Target, a phage protein: MKKNYRTAYNQLKKLGVTVYEDDDGFRISGEDNYPEVWADYYCEFGGTVLDDFGVNHKINDILEKQGLFAEWENTGVLGVAEL

Starting antibody Fv, with each chain numbered sequentially: VH: QVQLQESGPGLVKPSETLSLTCTVSGGSSDISYKIWGWIRQPPGKGLEWIGSILGGEITYYNPSLKSRVTISVDTSKNQFSLKMNSMTAADTAVYYCARLHKMYSSSGSGGLNLLAAYWGQGTLVTVSS VL: QSALTQPPSVSGAPGQRVAISCTGSSANIGAGNYVHWYQQLPRTAPKLLIYGDDKRASGVPDRFSGSQSGTSASLVITGLQPEDEADYFCQSYDSSLNAQVFGTGTKVTVL

The structures described here are models, so every effect on binding is a prediction and not a measurement.

What happens with Y to E at position 51 of the light chain?

Result: Predicted binding is much weaker than for the starting design. Light Y51, a framework residue, hydrogen-bonds to the backbone of target G67 and rests against G67 and L83. The glutamate variant cannot be placed reliably on the target, perhaps because a short, charged side chain cannot replace the ring's broad surface.

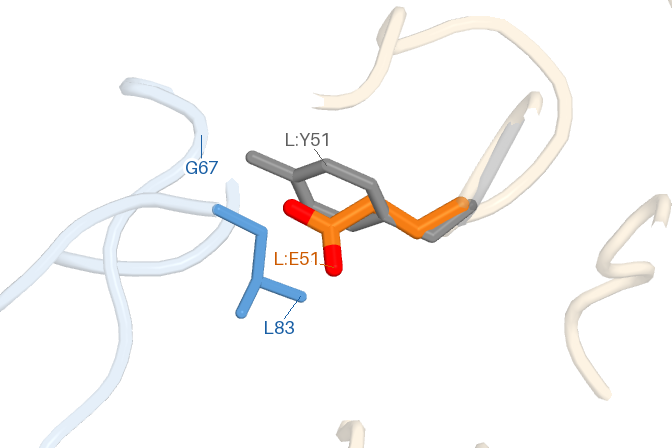
Light Y to E at position 51, overlaid on the earlier pose near target G67 and L83, with the old side chain gray, the new one orange and target residues blue. The close-ups each come from a single predicted structure, whose polar contacts are dashed; the text counts only contacts that most of the models share.

How does Y to R at light position 51 fare?

Result: This candidate is a far poorer predicted binder. Arginine is long and can donate hydrogen bonds, yet no dependable binding geometry emerges. With either charge disfavored, the patch around target G67 and L83 seems to prefer tyrosine's neutral ring.

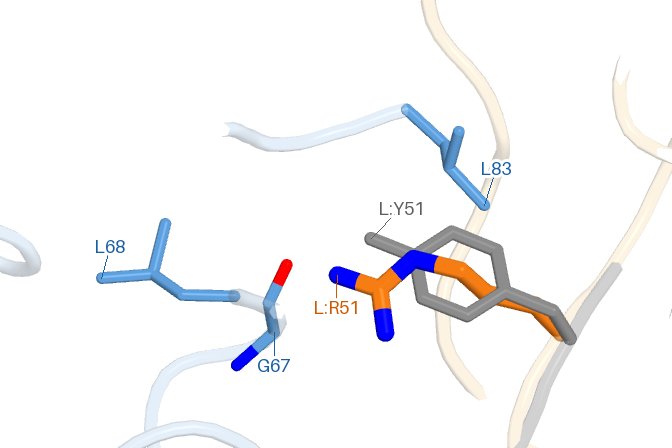
Light Y to R at position 51, overlaid on the earlier pose near target G67, L68 and L83.

What about M to H at heavy position 103?

Result: The mutation is expected to reduce affinity sharply. Heavy M103, in CDR-H3, lies against target E64, while the histidine variant's position on the target is uncertain. A flexible methionine may fit where a rigid, polar ring cannot.

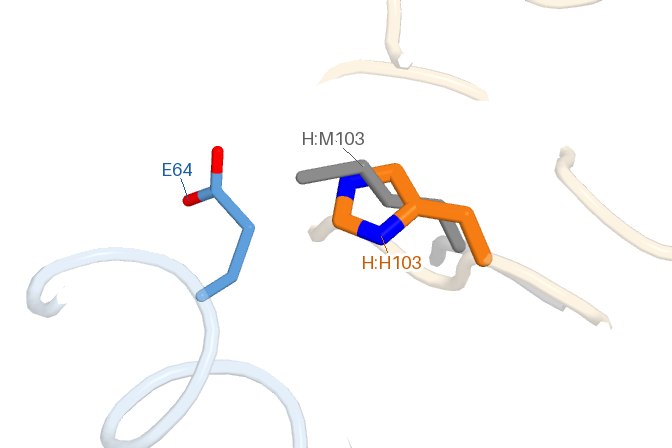
Heavy M to H at position 103, with target E64.

What does Y to F at light position 34 do?

Result: The predicted effect is strongly negative, and the model finds no convincing complex. Light Y34, in CDR-L1, only grazes target E64, so its contacts do little to explain such a loss. Phenylalanine lacks just the hydroxyl, which suggests that this group matters.

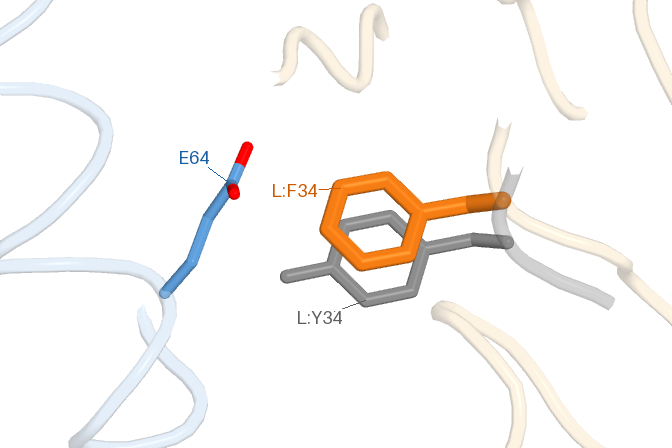
Light Y to F at position 34, with target E64.

Does S to A at light position 58 make a difference?

Result: Predicted binding is about the same, and the mutation is not kept. This CDR-L2 residue hydrogen-bonds to target L83 backbone to backbone. Alanine makes the same bond, so the serine hydroxyl appears dispensable.

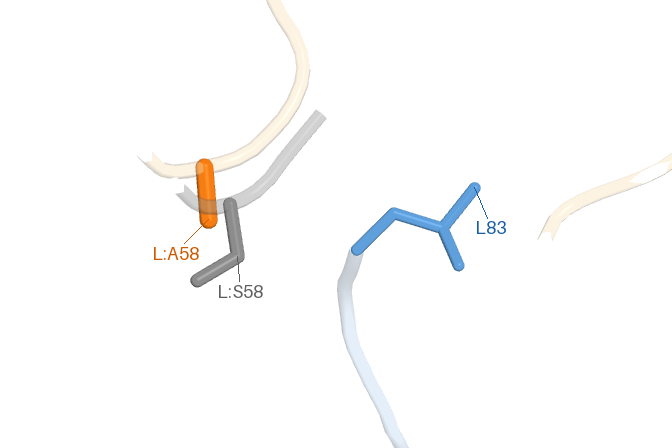
Light S to A at position 58, with target L83.

What follows from R to Y at heavy position 99?

Result: The mutation is predicted to destabilize the complex severely. Heavy R99, at the base of CDR-H3, forms a salt bridge with target E71. Uncharged tyrosine cannot supply that pairing, a likely reason why the candidate has no well-defined binding mode.

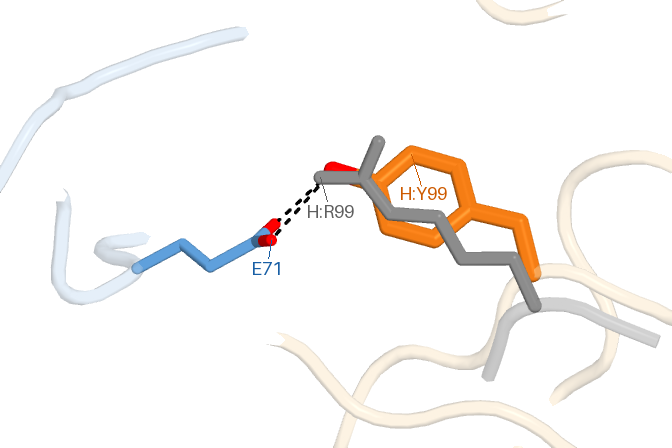
Heavy R to Y at position 99, with target E71.

How about Y to R at heavy position 104?

Result: Predicted binding is far weaker, and the docking becomes unreliable. Heavy Y104, in CDR-H3, leans on target H57 and N60 while its backbone hydrogen-bonds to E64. Although acidic target residues lie nearby, a positive charge seems to be no substitute for the ring's fit.

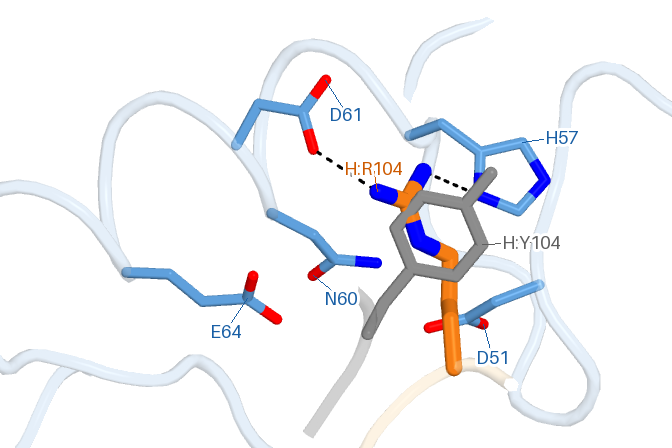
Heavy Y to R at position 104, with target D51, H57, N60, D61 and E64.

What is the effect of S to R at heavy position 106?

Result: This candidate is a much better predicted binder and becomes the best design so far. In CDR-H3, the serine just brushes target D61, and the arginine brushes both D61 and K65. Elsewhere, heavy Y33 loses its packing against target T75, as does heavy K102 against D51. These contacts do not account for the gain, though the added positive charge may suit this largely acidic surface.

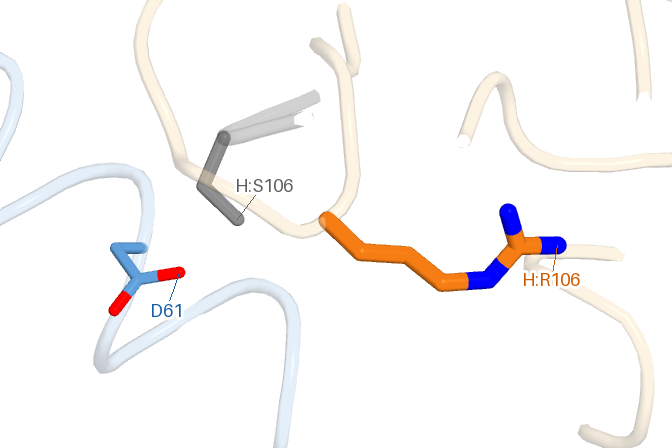
Heavy S to R at position 106, with target D61.

With heavy R106 in place, what does Y to F at light position 34 do?

Result: Predicted binding is much weaker than for the best design so far. This time the complex can be modeled, and phenylalanine skims target E64 just as tyrosine does. The hydroxyl again seems important, for a reason the contacts do not reveal.

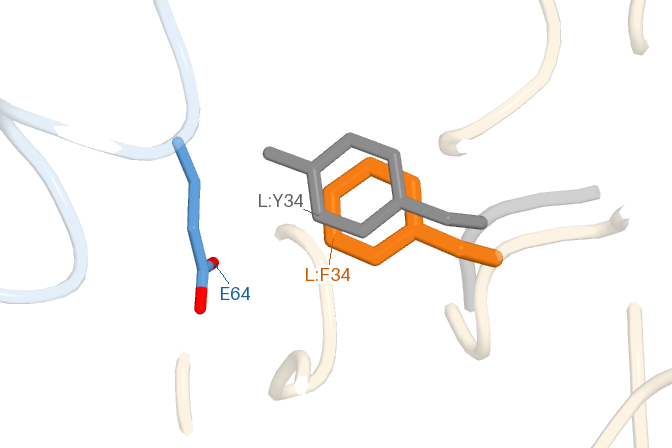
Light Y to F at position 34, with target E64.

What happens with Y to G at heavy position 104?

Result: The mutation is expected to reduce affinity. In the best design so far, heavy Y104 hydrogen-bonds to target D51 and packs against D51 and N60. Glycine retains only the backbone bond to target E64.

Other contacts shift too. Heavy K102 gives up its packing on target F53 and its hydrogen bond to N60, and heavy I58 leaves D52. New packing of heavy K102 on target D51 and heavy L115 on L83 apparently cannot compensate. The tyrosine may help organize the loop as well as touch the target.

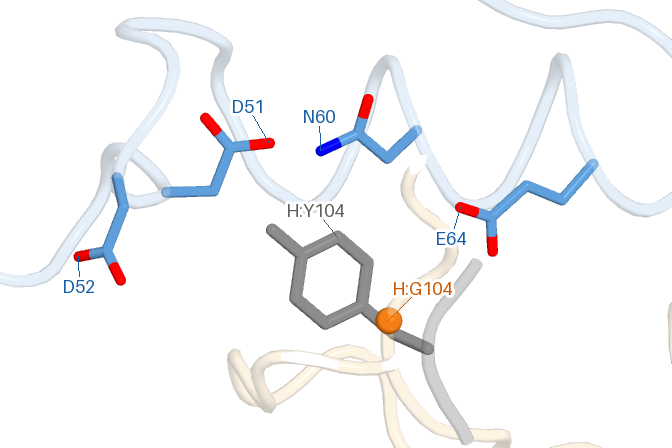
Heavy Y to G at position 104, with target D51, D52, N60 and E64.

How does Y to N at light position 51 compare?

Result: The predicted effect is heavily negative, with no trustworthy model of the complex. Light Y51 now covers target F69 as well as G67 and L83. Asparagine is neutral and can form hydrogen bonds, so avoiding charge is not enough: the ring's size and reach probably matter.

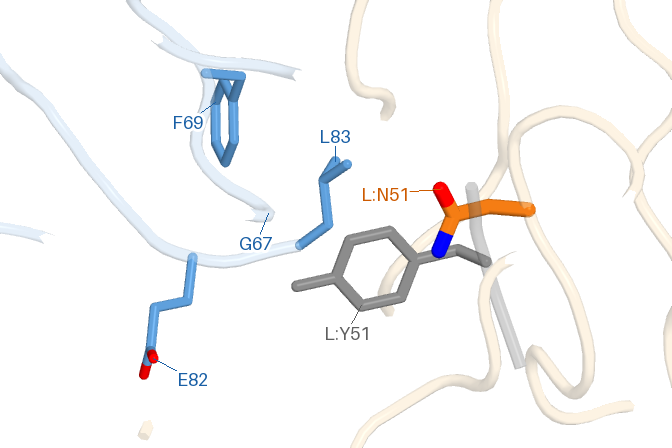
Light Y to N at position 51, with target G67, F69, E82 and L83.

What comes of A to P at light position 57?

Result: The mutation is predicted to stabilize the complex, and it joins heavy R106 in the best design so far. Alanine at this CDR-L2 position hardly reaches target L83, whereas proline packs against it. Heavy Y118 also comes to rest on that leucine. Proline's compact, nonpolar ring plausibly helps enclose it and may stiffen the loop.

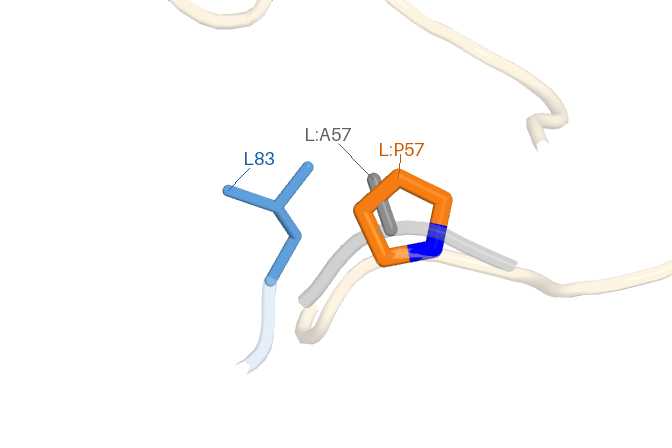
Light A to P at position 57, with target L83.

What does M to Y at heavy position 103 do?

Result: This candidate is a far poorer predicted binder. Heavy M103 now nestles against both target E64 and F69, but with tyrosine the binding orientation is unresolved. Together with the histidine result, this suggests a space suited to a slender, flexible side chain.

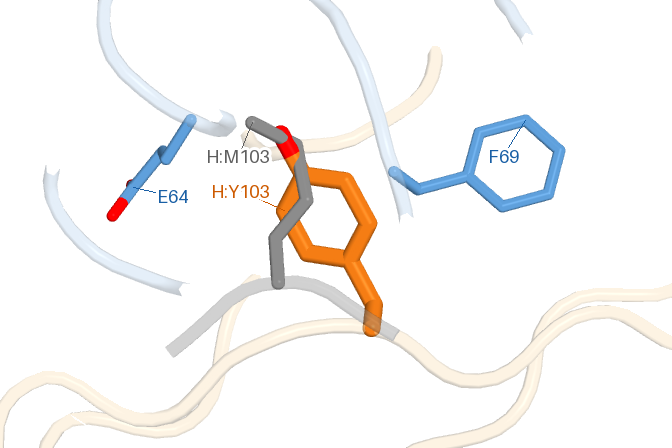
Heavy M to Y at position 103, with target E64 and F69.

What about Y to A at heavy position 33?

Result: Predicted binding is weaker. Heavy Y33, in CDR-H1, spreads across target Y41, W72, E73 and N74. Alanine loses this footprint and makes only glancing contact with target F53. Heavy Y104 gains packing on target H57, but that seems too little to offset the missing aromatic surface.

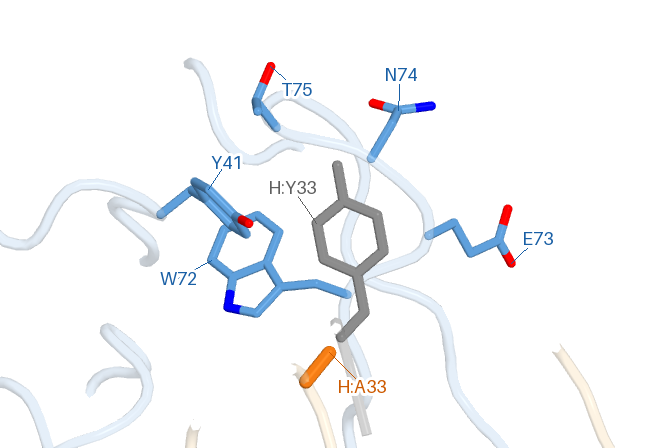
Heavy Y to A at position 33, with target Y41, W72, E73, N74 and T75.

How does P to L at light position 57 fare?

Result: The predicted effect is negative. Leucine packs against target L83 as proline does, but heavy A117 and Y118 both lose their contact with it. Shape therefore seems to count alongside hydrophobicity, with the larger side chain perhaps crowding out its neighbors.

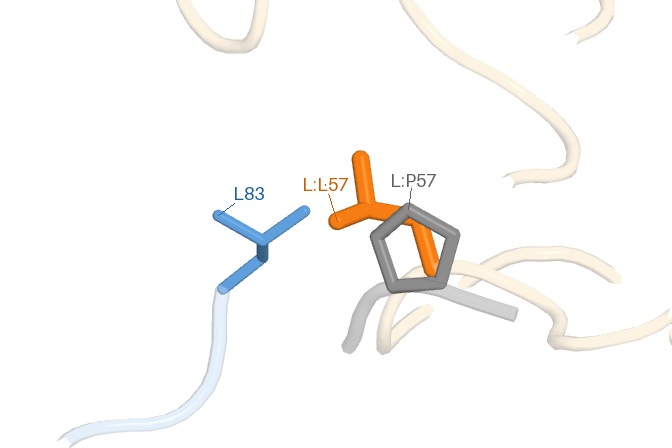
Light P to L at position 57, with target L83.

Does L to V at heavy position 54 change anything?

Result: Expected affinity is essentially unchanged, and leucine stays. Both side chains sit against target F53, so this CDR-H2 position appears to tolerate a somewhat smaller hydrophobic group.

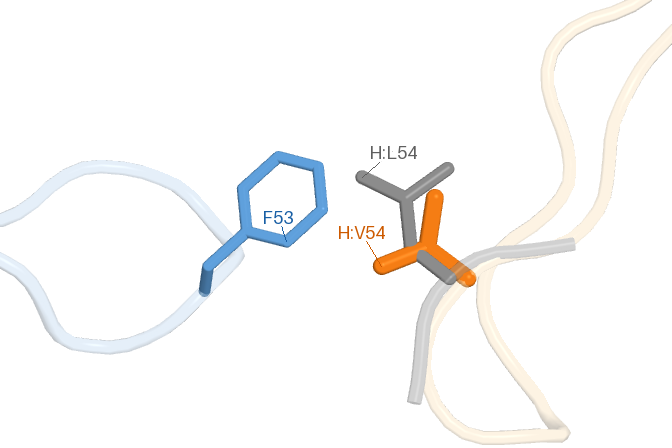
Heavy L to V at position 54, with target F53.

What is the effect of Y to P at heavy position 118?

Result: Predicted binding holds about level, and the mutation is not carried forward. Heavy Y118, at the end of CDR-H3, packs against target L83. Proline makes no lasting contact with the target, and heavy A117 loses its contact with L83 too. These contacts thus seem expendable, so their loss alone is unlikely to explain the result for leucine at light position 57.

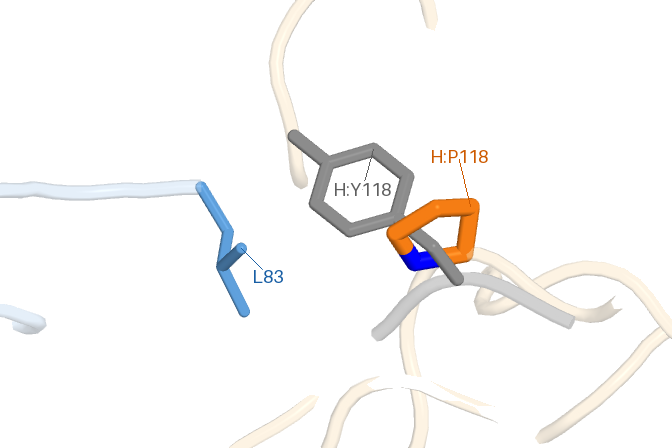
Heavy Y to P at position 118, with target L83.

Which design comes out best overall?

It carries S to R at heavy position 106 and A to P at light position 57. Its interface is modeled with confidence, and its predicted binding is far stronger than that of the starting design.

Final sequence: VH: QVQLQESGPGLVKPSETLSLTCTVSGGSSDISYKIWGWIRQPPGKGLEWIGSILGGEITYYNPSLKSRVTISVDTSKNQFSLKMNSMTAADTAVYYCARLHKMYSRSGSGGLNLLAAYWGQGTLVTVSS VL: QSALTQPPSVSGAPGQRVAISCTGSSANIGAGNYVHWYQQLPRTAPKLLIYGDDKRPSGVPDRFSGSQSGTSASLVITGLQPEDEADYFCQSYDSSLNAQVFGTGTKVTVL

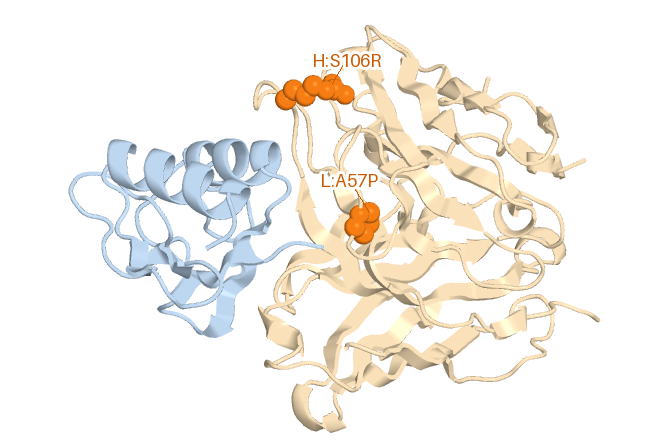
The whole final complex, with the target pale blue, the binder pale orange and the side chains that differ from the start as orange spheres.

What does this target want from a binder?

The predictions favor tyrosine at light 51 over target G67, F69 and L83, at heavy 104 against target D51 and N60, and at heavy 33 across target Y41 and W72 to N74. They also favor tyrosine at light 34, despite its faint contact. Arginine is preferred at heavy 99, paired with target E71, and at heavy 106, near target D61. Flexible methionine suits heavy 103 against target E64 and F69, and compact proline suits light 57 beside target L83.

The models argue against charged or small replacements for the interface tyrosines at light 51 and heavy 104, trimming heavy 33, removing the hydroxyl at light 34 or the charge at heavy 99, and placing a ring at heavy 103 or leucine at light 57. They leave more freedom at light 58, heavy 54 and heavy 118, where the substitutions tried barely alter predicted binding.